The starting design was a 116-residue nanobody modelled against an archaeal Roadblock/LC7 domain-containing protein, with its three complementarity-determining regions (CDRs) and part of its framework set across the target's β-strands and adjoining loops. All structures and binding effects described here were computed, and none has been tested by experiment.

Target sequence: MKFTTARLCGGKALMAISSDELSIDTEAAARYMESQGCAVTQADDMMAVFQWNGMEVTLYRQGKVMFFPLEDKALCIRYATEMLESLEHALP

Starting nanobody: EVQLVESGGGLVQPGRSLTLSCAASGFTISDALWGWYRQAPGKQRELVAAIVRGFTDYADSVKGRFTISRDNAKNSIYLQMNSLRPEDTALYYCAALITGEGRFYWGQGTQVTVSS

Predicted complex (target, then binder):
Amino acid sequence: MKFTTARLCGGKALMAISSDELSIDTEAAARYMESQGCAVTQADDMMAVFQWNGMEVTLYRQGKVMFFPLEDKALCIRYATEMLESLEHALP
Amino acid sequence: EVQLVESGGGLVQPGRSLTLSCAASGFTISDALWGWYRQAPGKQRELVAAIVRGFTDYADSVKGRFTISRDNAKNSIYLQMNSLRPEDTALYYCAALITGEGRFYWGQGTQVTVSS
């Protein structure tokens, strides 16, 4: 899976943008993350917002993942890869 | 102080169009995630349309009929609603997630009623 990155919030947030067209079940992803002990602040059929690894994560169903605070592009790609692979295995 | 103010709701006949507006103050919207949510009586609130950095997404029930757009100069977002159906009747909310604040901001809502 390949990603490009975009900086947001004056450089304090990074979004990983999947080159693949994905359709993630964001409500199921939120339930899974909650089962793993992450606090979920919002979930609907287009996005989920939760706390993960000390960061606010926003997961969009199209395969974009935003991390705050995060300024390291290599970490952004690694975290997005780990998260999306984890969800792929855990969700139908 | 962050404020979101919706306008443009009303009573319309099926098949007609409405444009909802949401004006934001207290922050610059270019990096925020924006959404239009709706809630019909007795139902859960649902996200209808979302926009972030020019990427848009829509609920299946409105795809092809509704269009979200953003005007950064006016610090506003819009929802163009075409071919309205009675099932689109709901209280429509503008919402924004300002990254780094860890919360959604909500407007008070504007009522859209689609009835003969």
């Amino acid at each position: 899976m390949k990603f490009t990155t975009a900086r947001l919030c004056g450089g304090k947030a990074l979004m990983a943008i999947s080159s693949d067209e994905l359709s993630i079940d964001t409500e199921a992803a939120a339930r899974y993350m909650e089962s793993q002990g992450c606090a979920v602040t919002q979930a609907d059929d287009m996005m989920a917002v939760f706390q993960w690894n000390g960061m606010e994560v926003t997961l969009y169903r199209q395969g974009k993942v935003m991390f705050f605070p995060l300024e390291d592009k290599a970490l952004c790609i690694r975290y997005a890869t780990e998260m999306l692979e984890s969800l792929e295995h855990a969700l139908p | 102080e962050v404020q979101l103010v919706e306008s443009g709701g009303g009573l319309v006949q099926p098949g007609r169009s409405l444009t909802l507006s949401c004006a934001a103050s207290g922050f610059t919207i270019s990096d925020a995630l924006w959404g239009w949510y709706r809630q019909a009586p007795g139902k859960q609130r649902e996200l209808v349309a979302a926009i972030v950095r020019g990427f848009t997404d829509y609920a299946d029930s409105v795809k092809g009929r509704f269009t979200i757009s953003r005007d950064n100069a006016k610090n506003s977002i819009y929802l163009q609603m075409n071919s309205l159906r009675p099932e689109d009747t709901a209280l429509y909310y503008c919402a924004a997630l300002i990254t780094g604040e860890g919360r959604f901001y909500w407007g008070q809502g504007t009522q859209v009623t689609v009835s003969s």

Residues are numbered sequentially along each chain, not by an antibody scheme. In CDR1, L33 lay against target M47 and Y60. CDR2 placed V52 on target M15 and Y60, and F55 on target I17 and K64, while in CDR3, L97 met target V49 and F104 met target Q42 and M47. From the framework, Y37 hydrogen-bonded to target Q42 and D44, and L47 rested on target D44 and M46. Each mutant was compared with its parent, the best design up to that point.

The first mutant was R53D/T99H. R53, in CDR2, had touched target L8 and hydrogen-bonded to the backbone of target R7, while T99, in CDR3, lay against target C9 and F68. Predicted affinity was much higher, and this mutant became the parent. D53 stayed on target L8 and now bonded to the backbone of target C9, while H99 kept the threonine's contacts and added a hydrogen bond to target E56. Neighbouring side chains also shifted, bringing L33, V52 and F55 onto target T58, M66 and A6, respectively. Better-matched polar groups probably contributed, although the two substitutions could not be credited separately.

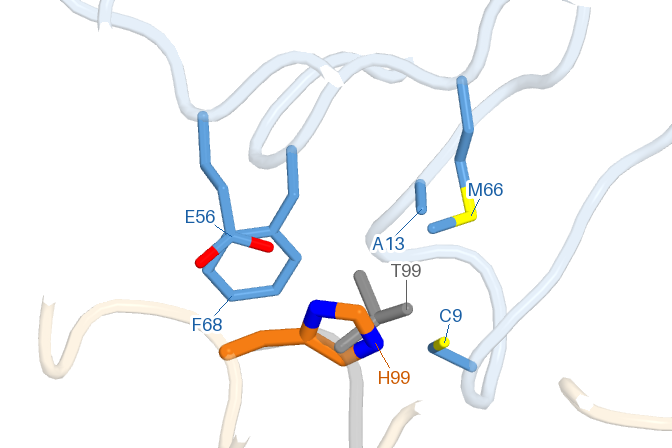
T99H is shown with the old side chain in gray, the new one in orange, and target residues including C9, E56 and F68 in blue. Only one of the repeated predictions is pictured each time, with dashes for its possible hydrogen bonds; the text follows the consensus of the predictions, so the two can differ.

D53G/Y58R removed the aspartate that engaged target L8 and C9 and replaced a CDR2 tyrosine that by now only grazed target M46. The mutant greatly underperformed in silico. G53 made no hydrogen bond, R58 merely skimmed target M46 and R61, and F55 lost contact with target L8. Glycine may have loosened the loop, and arginine may have been unwelcome near the positive charge of target R61.

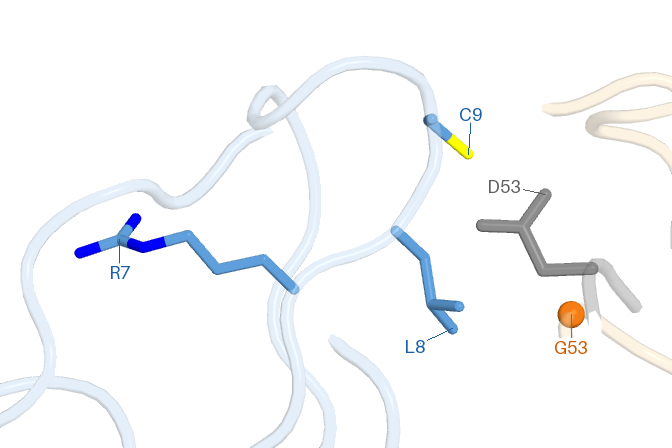
D53G is shown beside target R7, L8 and C9.

In G54E/D57S, both positions belonged to CDR2. G54 had no persistent partner, whereas the parent's D57 lay against target Y60 and formed a salt bridge with target K64. The pair was predicted to be beneficial and was carried forward. E54 also had no lasting contact, and S57 only brushed target M46, Y60 and K64. With a salt bridge lost and nothing evident gained, the contacts did not explain the improvement.

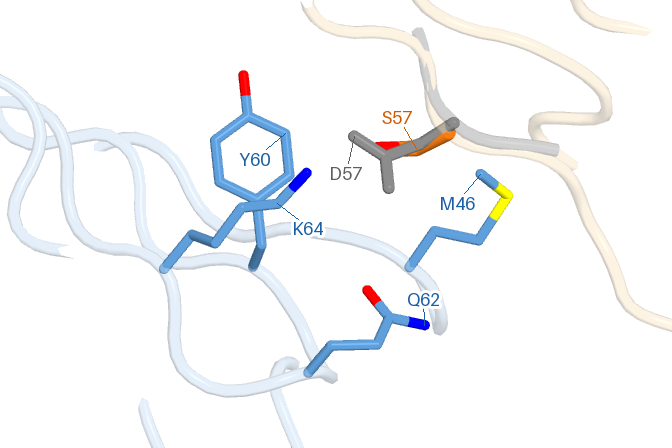
D57S is drawn with target M46, Y60, Q62 and K64.

G100S/R103N altered CDR3, where the backbone of G100 hydrogen-bonded to target E56 and R103 lightly touched target T41. The predicted effect was strongly negative. S100 lacked the backbone bond and only grazed target F68, while N103 found no regular partner. Glycine may have allowed a loop conformation that serine adopts less easily, although the loss of the arginine could also have mattered.

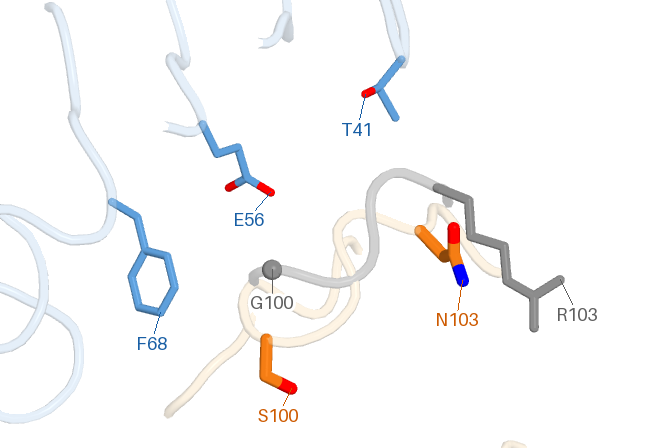
G100S and R103N appear with target T41, E56 and F68.

L33M/Y58W exchanged the leucine seated on target M47 and T58, along with the tyrosine at the fringe of target M46. Predicted affinity was lower than the parent's. M33 kept the leucine's partners, and W58 made only glancing contact with target M46 and R61. So little changed that the contacts offered no clear cause.

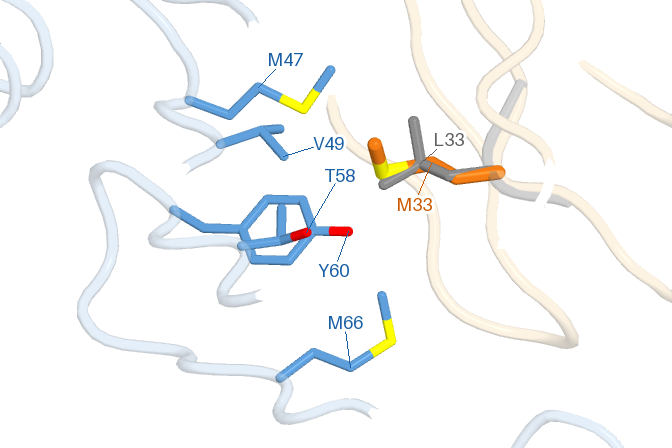
L33M is shown among target residues including M47, T58 and Y60.

A59L/L97Y enlarged a CDR2 alanine that scarcely reached target M46 and a CDR3 leucine that lay against target V49 and E56. The combination was predicted to destabilize the complex severely. Yet L59 settled onto target M46, and Y97 kept the leucine's partners while reaching target T41 and hydrogen-bonding to target E56. Elsewhere, L33 lost target T58, suggesting that the added bulk gained local contacts at the expense of the wider fit.

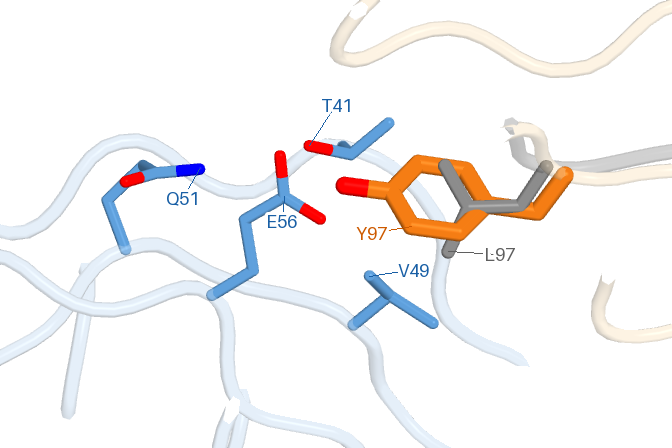
L97Y is drawn beside target T41, V49, Q51 and E56.

L33M/F55M placed methionine at two hydrophobic positions. L33 had contacted target M47 and T58, and F55 had covered a patch formed by target A6, L8, M15 and I17. This mutant was predicted to be highly deleterious. M33 again preserved the leucine's contacts, but M55 retained only target M15. The likeliest reason was that a thin, flexible chain could not cover this nonpolar strand surface as a broad ring did, though a cost from L33M remained possible.

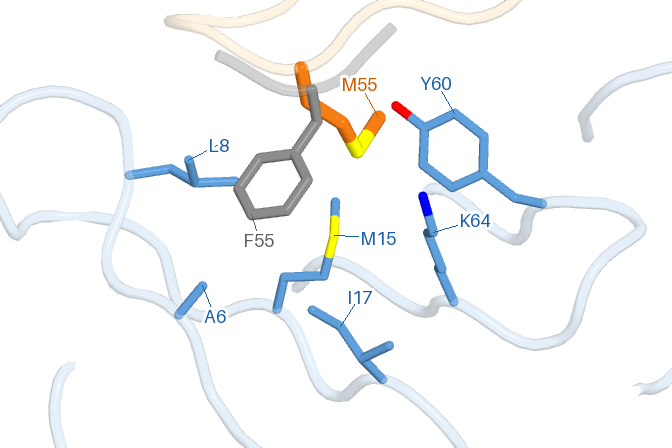
F55M is shown with target residues including A6, L8, M15 and I17.

L33W/L97Y substituted aromatic residues for the leucine on target M47 and T58 and the leucine on target V49 and E56. In silico, it underperformed the parent by a wide margin. W33 contacted target M47 and Y60, hydrogen-bonding to the latter, and Y97 again bonded to target E56, but V52 lost target M66. The new hydrogen bonds apparently did not offset the cost of fitting large rings where leucines had been.

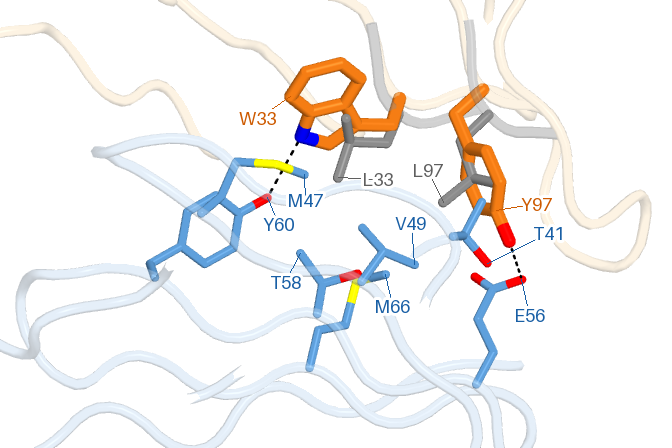
L97Y and L33W appear with target residues including M47, V49, E56 and Y60.

S57Y/F104D changed a serine lightly touching target M46, Y60 and K64, and the phenylalanine that spanned target T41, Q42, M47 and V49. Predicted affinity was far lower. The mutant could not be placed reliably on the target, so its contacts could not be read. A charged group would plausibly be costly beside the nonpolar target M47 and V49, but the tyrosine may have contributed too.

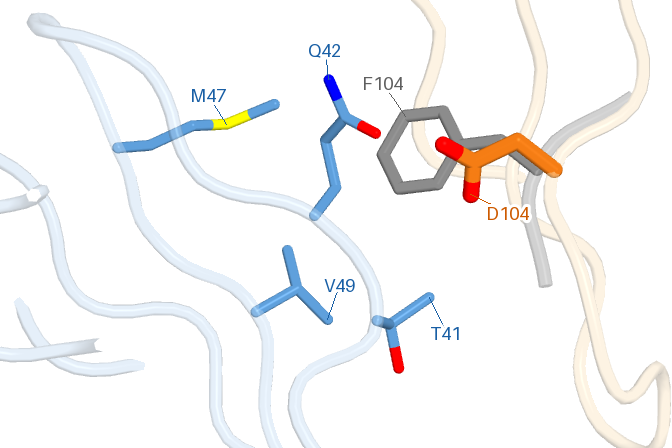
F104D is laid onto the parent's pose beside target T41, Q42, M47 and V49.

S57G/A59S involved two small CDR2 residues, both just within reach of target M46, with S57 also bordering target Y60 and K64. The substitutions were predicted to be strongly deleterious. Both new residues still grazed target M46, and such minor contact changes did not account for the size of the effect. Altered loop flexibility was one possibility.

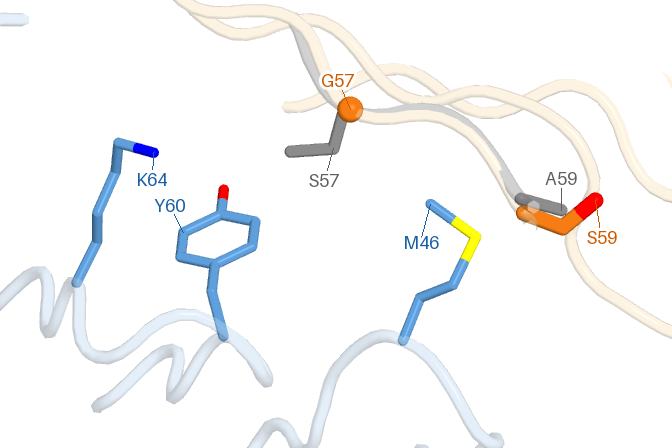
S57G and A59S are drawn with target M46, Y60 and K64.

E54G/F104W restored glycine at a position without a persistent partner and enlarged the ring lying on target T41, Q42, M47 and V49. The predicted effect was large and negative. G54 remained unengaged, W104 lost target V49, and L33 lost target T58. Tryptophan may have fitted the site poorly, or the glutamate may have helped in a way that direct contacts did not reveal.

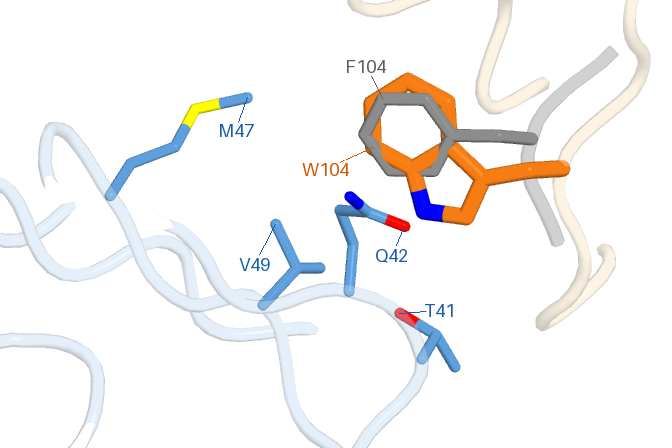
F104W is shown against target T41, Q42, M47 and V49.

H99L/F104S replaced the same phenylalanine together with the histidine that touched target C9 and F68 and bonded to target E56. This mutant underperformed in silico. L99 kept the nonpolar contacts without the hydrogen bond, S104 traded the ring's packing for a bond to target Q42, and L97 lost target E56. Binder D31 gained a salt bridge with target K12, and Y37 a bond to target Q42, which may have partly compensated.

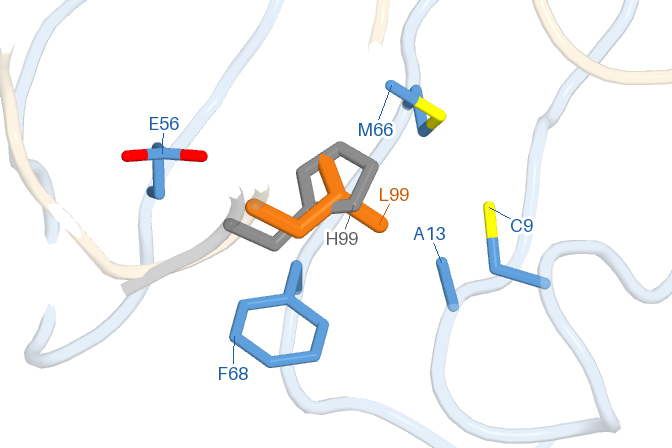
H99L appears among target residues including C9, E56 and F68.

S57D/G102T returned aspartate to the position bordering target M46, Y60 and K64, and replaced a CDR3 glycine that grazed target T41. It was predicted to stabilize the complex and became the new parent. D57 regained its contact with target Y60 and its salt bridge with target K64, while T102 still only brushed target T41. H99 added packing against target E56, although L97 lost target V49 and F104 lost target M47. The charge pairing plausibly helped, but an earlier mutant had improved while losing it, so T102 may have mattered as much or more.

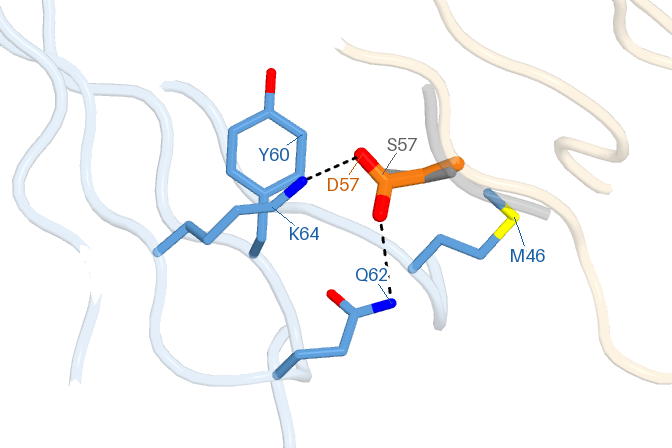
S57D is shown beside target M46, Y60, Q62 and K64.

A50Y/V52M enlarged two CDR2 residues, an alanine at the margin of target M46 and M47 and a valine set against target L8 and M66. Predicted affinity fell sharply. Y50 reached target M46 and Y60, and M52 exchanged target L8 for Y60. L97 recovered target V49, but D57 lost target Y60 and L33 lost target T58. Crowding around the target tyrosine may have displaced the existing arrangement.

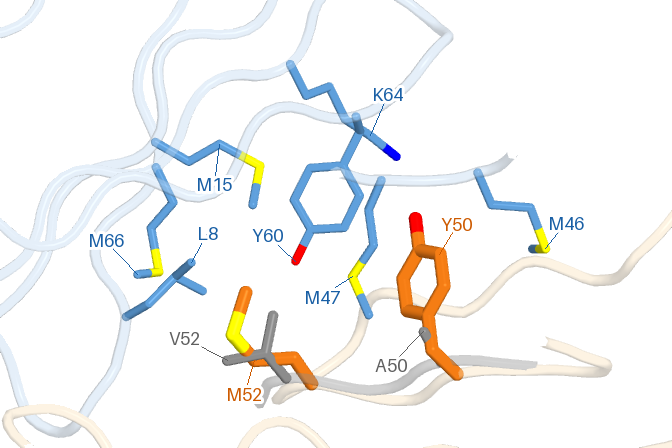
V52M and A50Y are drawn with target residues including L8, M46, Y60 and M66.

D57I/H99F put hydrophobic side chains in place of the aspartate paired with target K64 and the histidine bonded to target E56. The predicted effect was negative. I57 lay on target M46 and Y60, F99 lay on target C9, M66 and F68, and L97 and F104 gained nonpolar contacts. However, the salt bridge disappeared, as did the bonds to target E56 from both residue 99 and the G100 backbone. Extra packing seemed insufficient to replace these polar interactions.

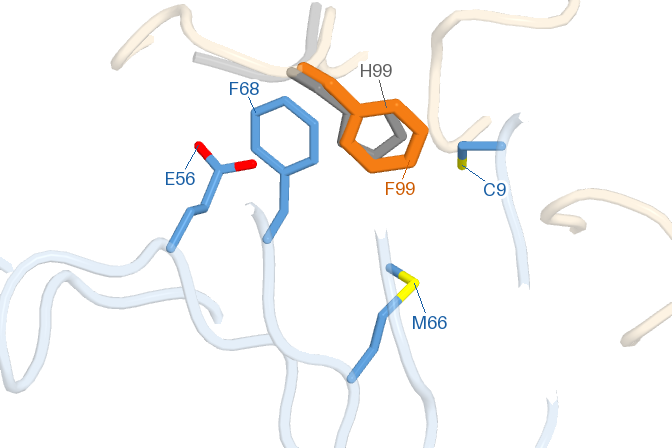
H99F is shown with target C9, E56, M66 and F68.

F55M/F104H changed the ring covering target A6, L8, M15 and I17 and the ring resting on target T41, Q42 and V49. The mutant was predicted to destabilize the complex greatly. No dependable binding arrangement emerged, leaving the new contacts unknown. The result was consistent with the phenylalanines anchoring CDR2 and CDR3, without separating their contributions.

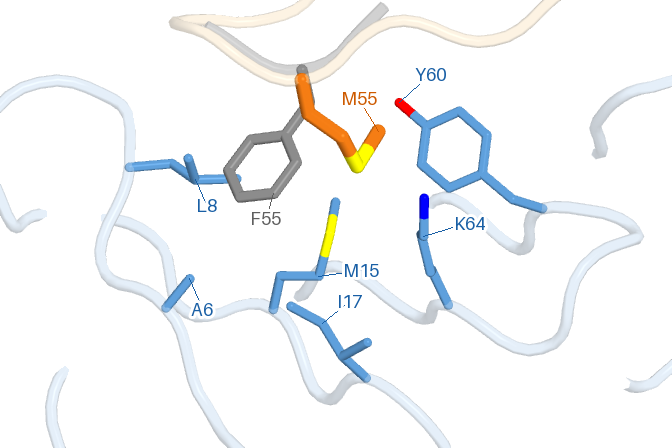
F55M appears beside target residues including A6, L8, M15 and I17.

V52Y/F104T introduced a ring at the valine touching target L8 and M66 and removed the one touching target T41, Q42 and V49. Predicted affinity was much lower. Y52 kept the valine's partners, T104 and Y37 bonded to target Q42, and L97 regained target V49. Meanwhile, D53 lost its bond to target C9 and D57 its contact with target Y60. The tyrosine may have distorted CDR2, while threonine probably left the phenylalanine's site underfilled.

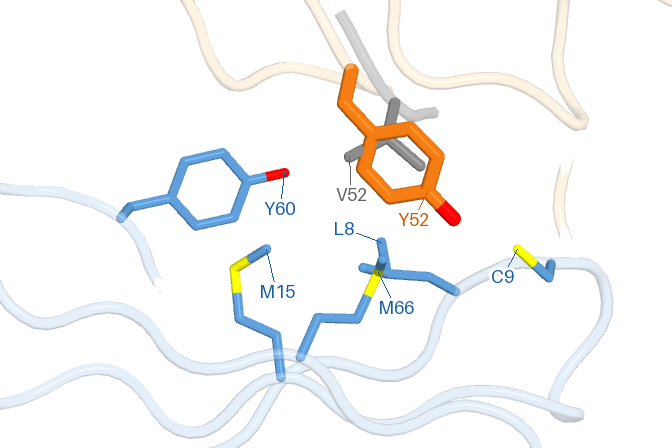
V52Y is drawn among target L8, C9, M15, Y60 and M66.

The best design overall was the S57D/G102T mutant, which differed from the start by R53D/G54E/T99H/G102T. It far outperformed the starting design in silico, and its interface was modelled with confidence.

Final nanobody: EVQLVESGGGLVQPGRSLTLSCAASGFTISDALWGWYRQAPGKQRELVAAIVDEFTDYADSVKGRFTISRDNAKNSIYLQMNSLRPEDTALYYCAALIHGETRFYWGQGTQVTVSS

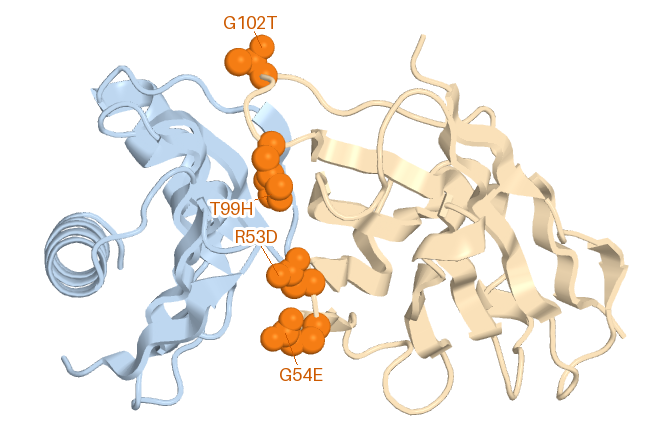
The final complex is shown with the target in pale blue, the binder in pale orange, and side chains that differ from the start as orange spheres.

Because substitutions came in pairs, the preferences of individual positions remained inferences. The predictions favored a hydrophobic core with phenylalanine at binder position 55, over target A6, L8, M15 and I17, and at 104, over target T41, Q42 and V49, supported by the moderately sized aliphatic residues L33, V52 and L97. Around this core they favored specific polar partners: D53 for the backbone of target C9, H99 and the G100 backbone for target E56, and, less certainly, D57 for target K64. E54 and T102 were retained without a clear structural explanation. The framework contributed Y37 and L47 around target D44 and a salt bridge from D60 to target R61, but these were never varied.

The predictions disfavored mutants that replaced either phenylalanine, exchanged L33 for methionine, put large rings at binder positions 33, 50, 52 or 97, introduced glycine at 53, 54 or 57, or gave up the hydrogen bonds to target E56. On this surface, they favored side chains matched in size and polarity to their sites over those that simply added contacts.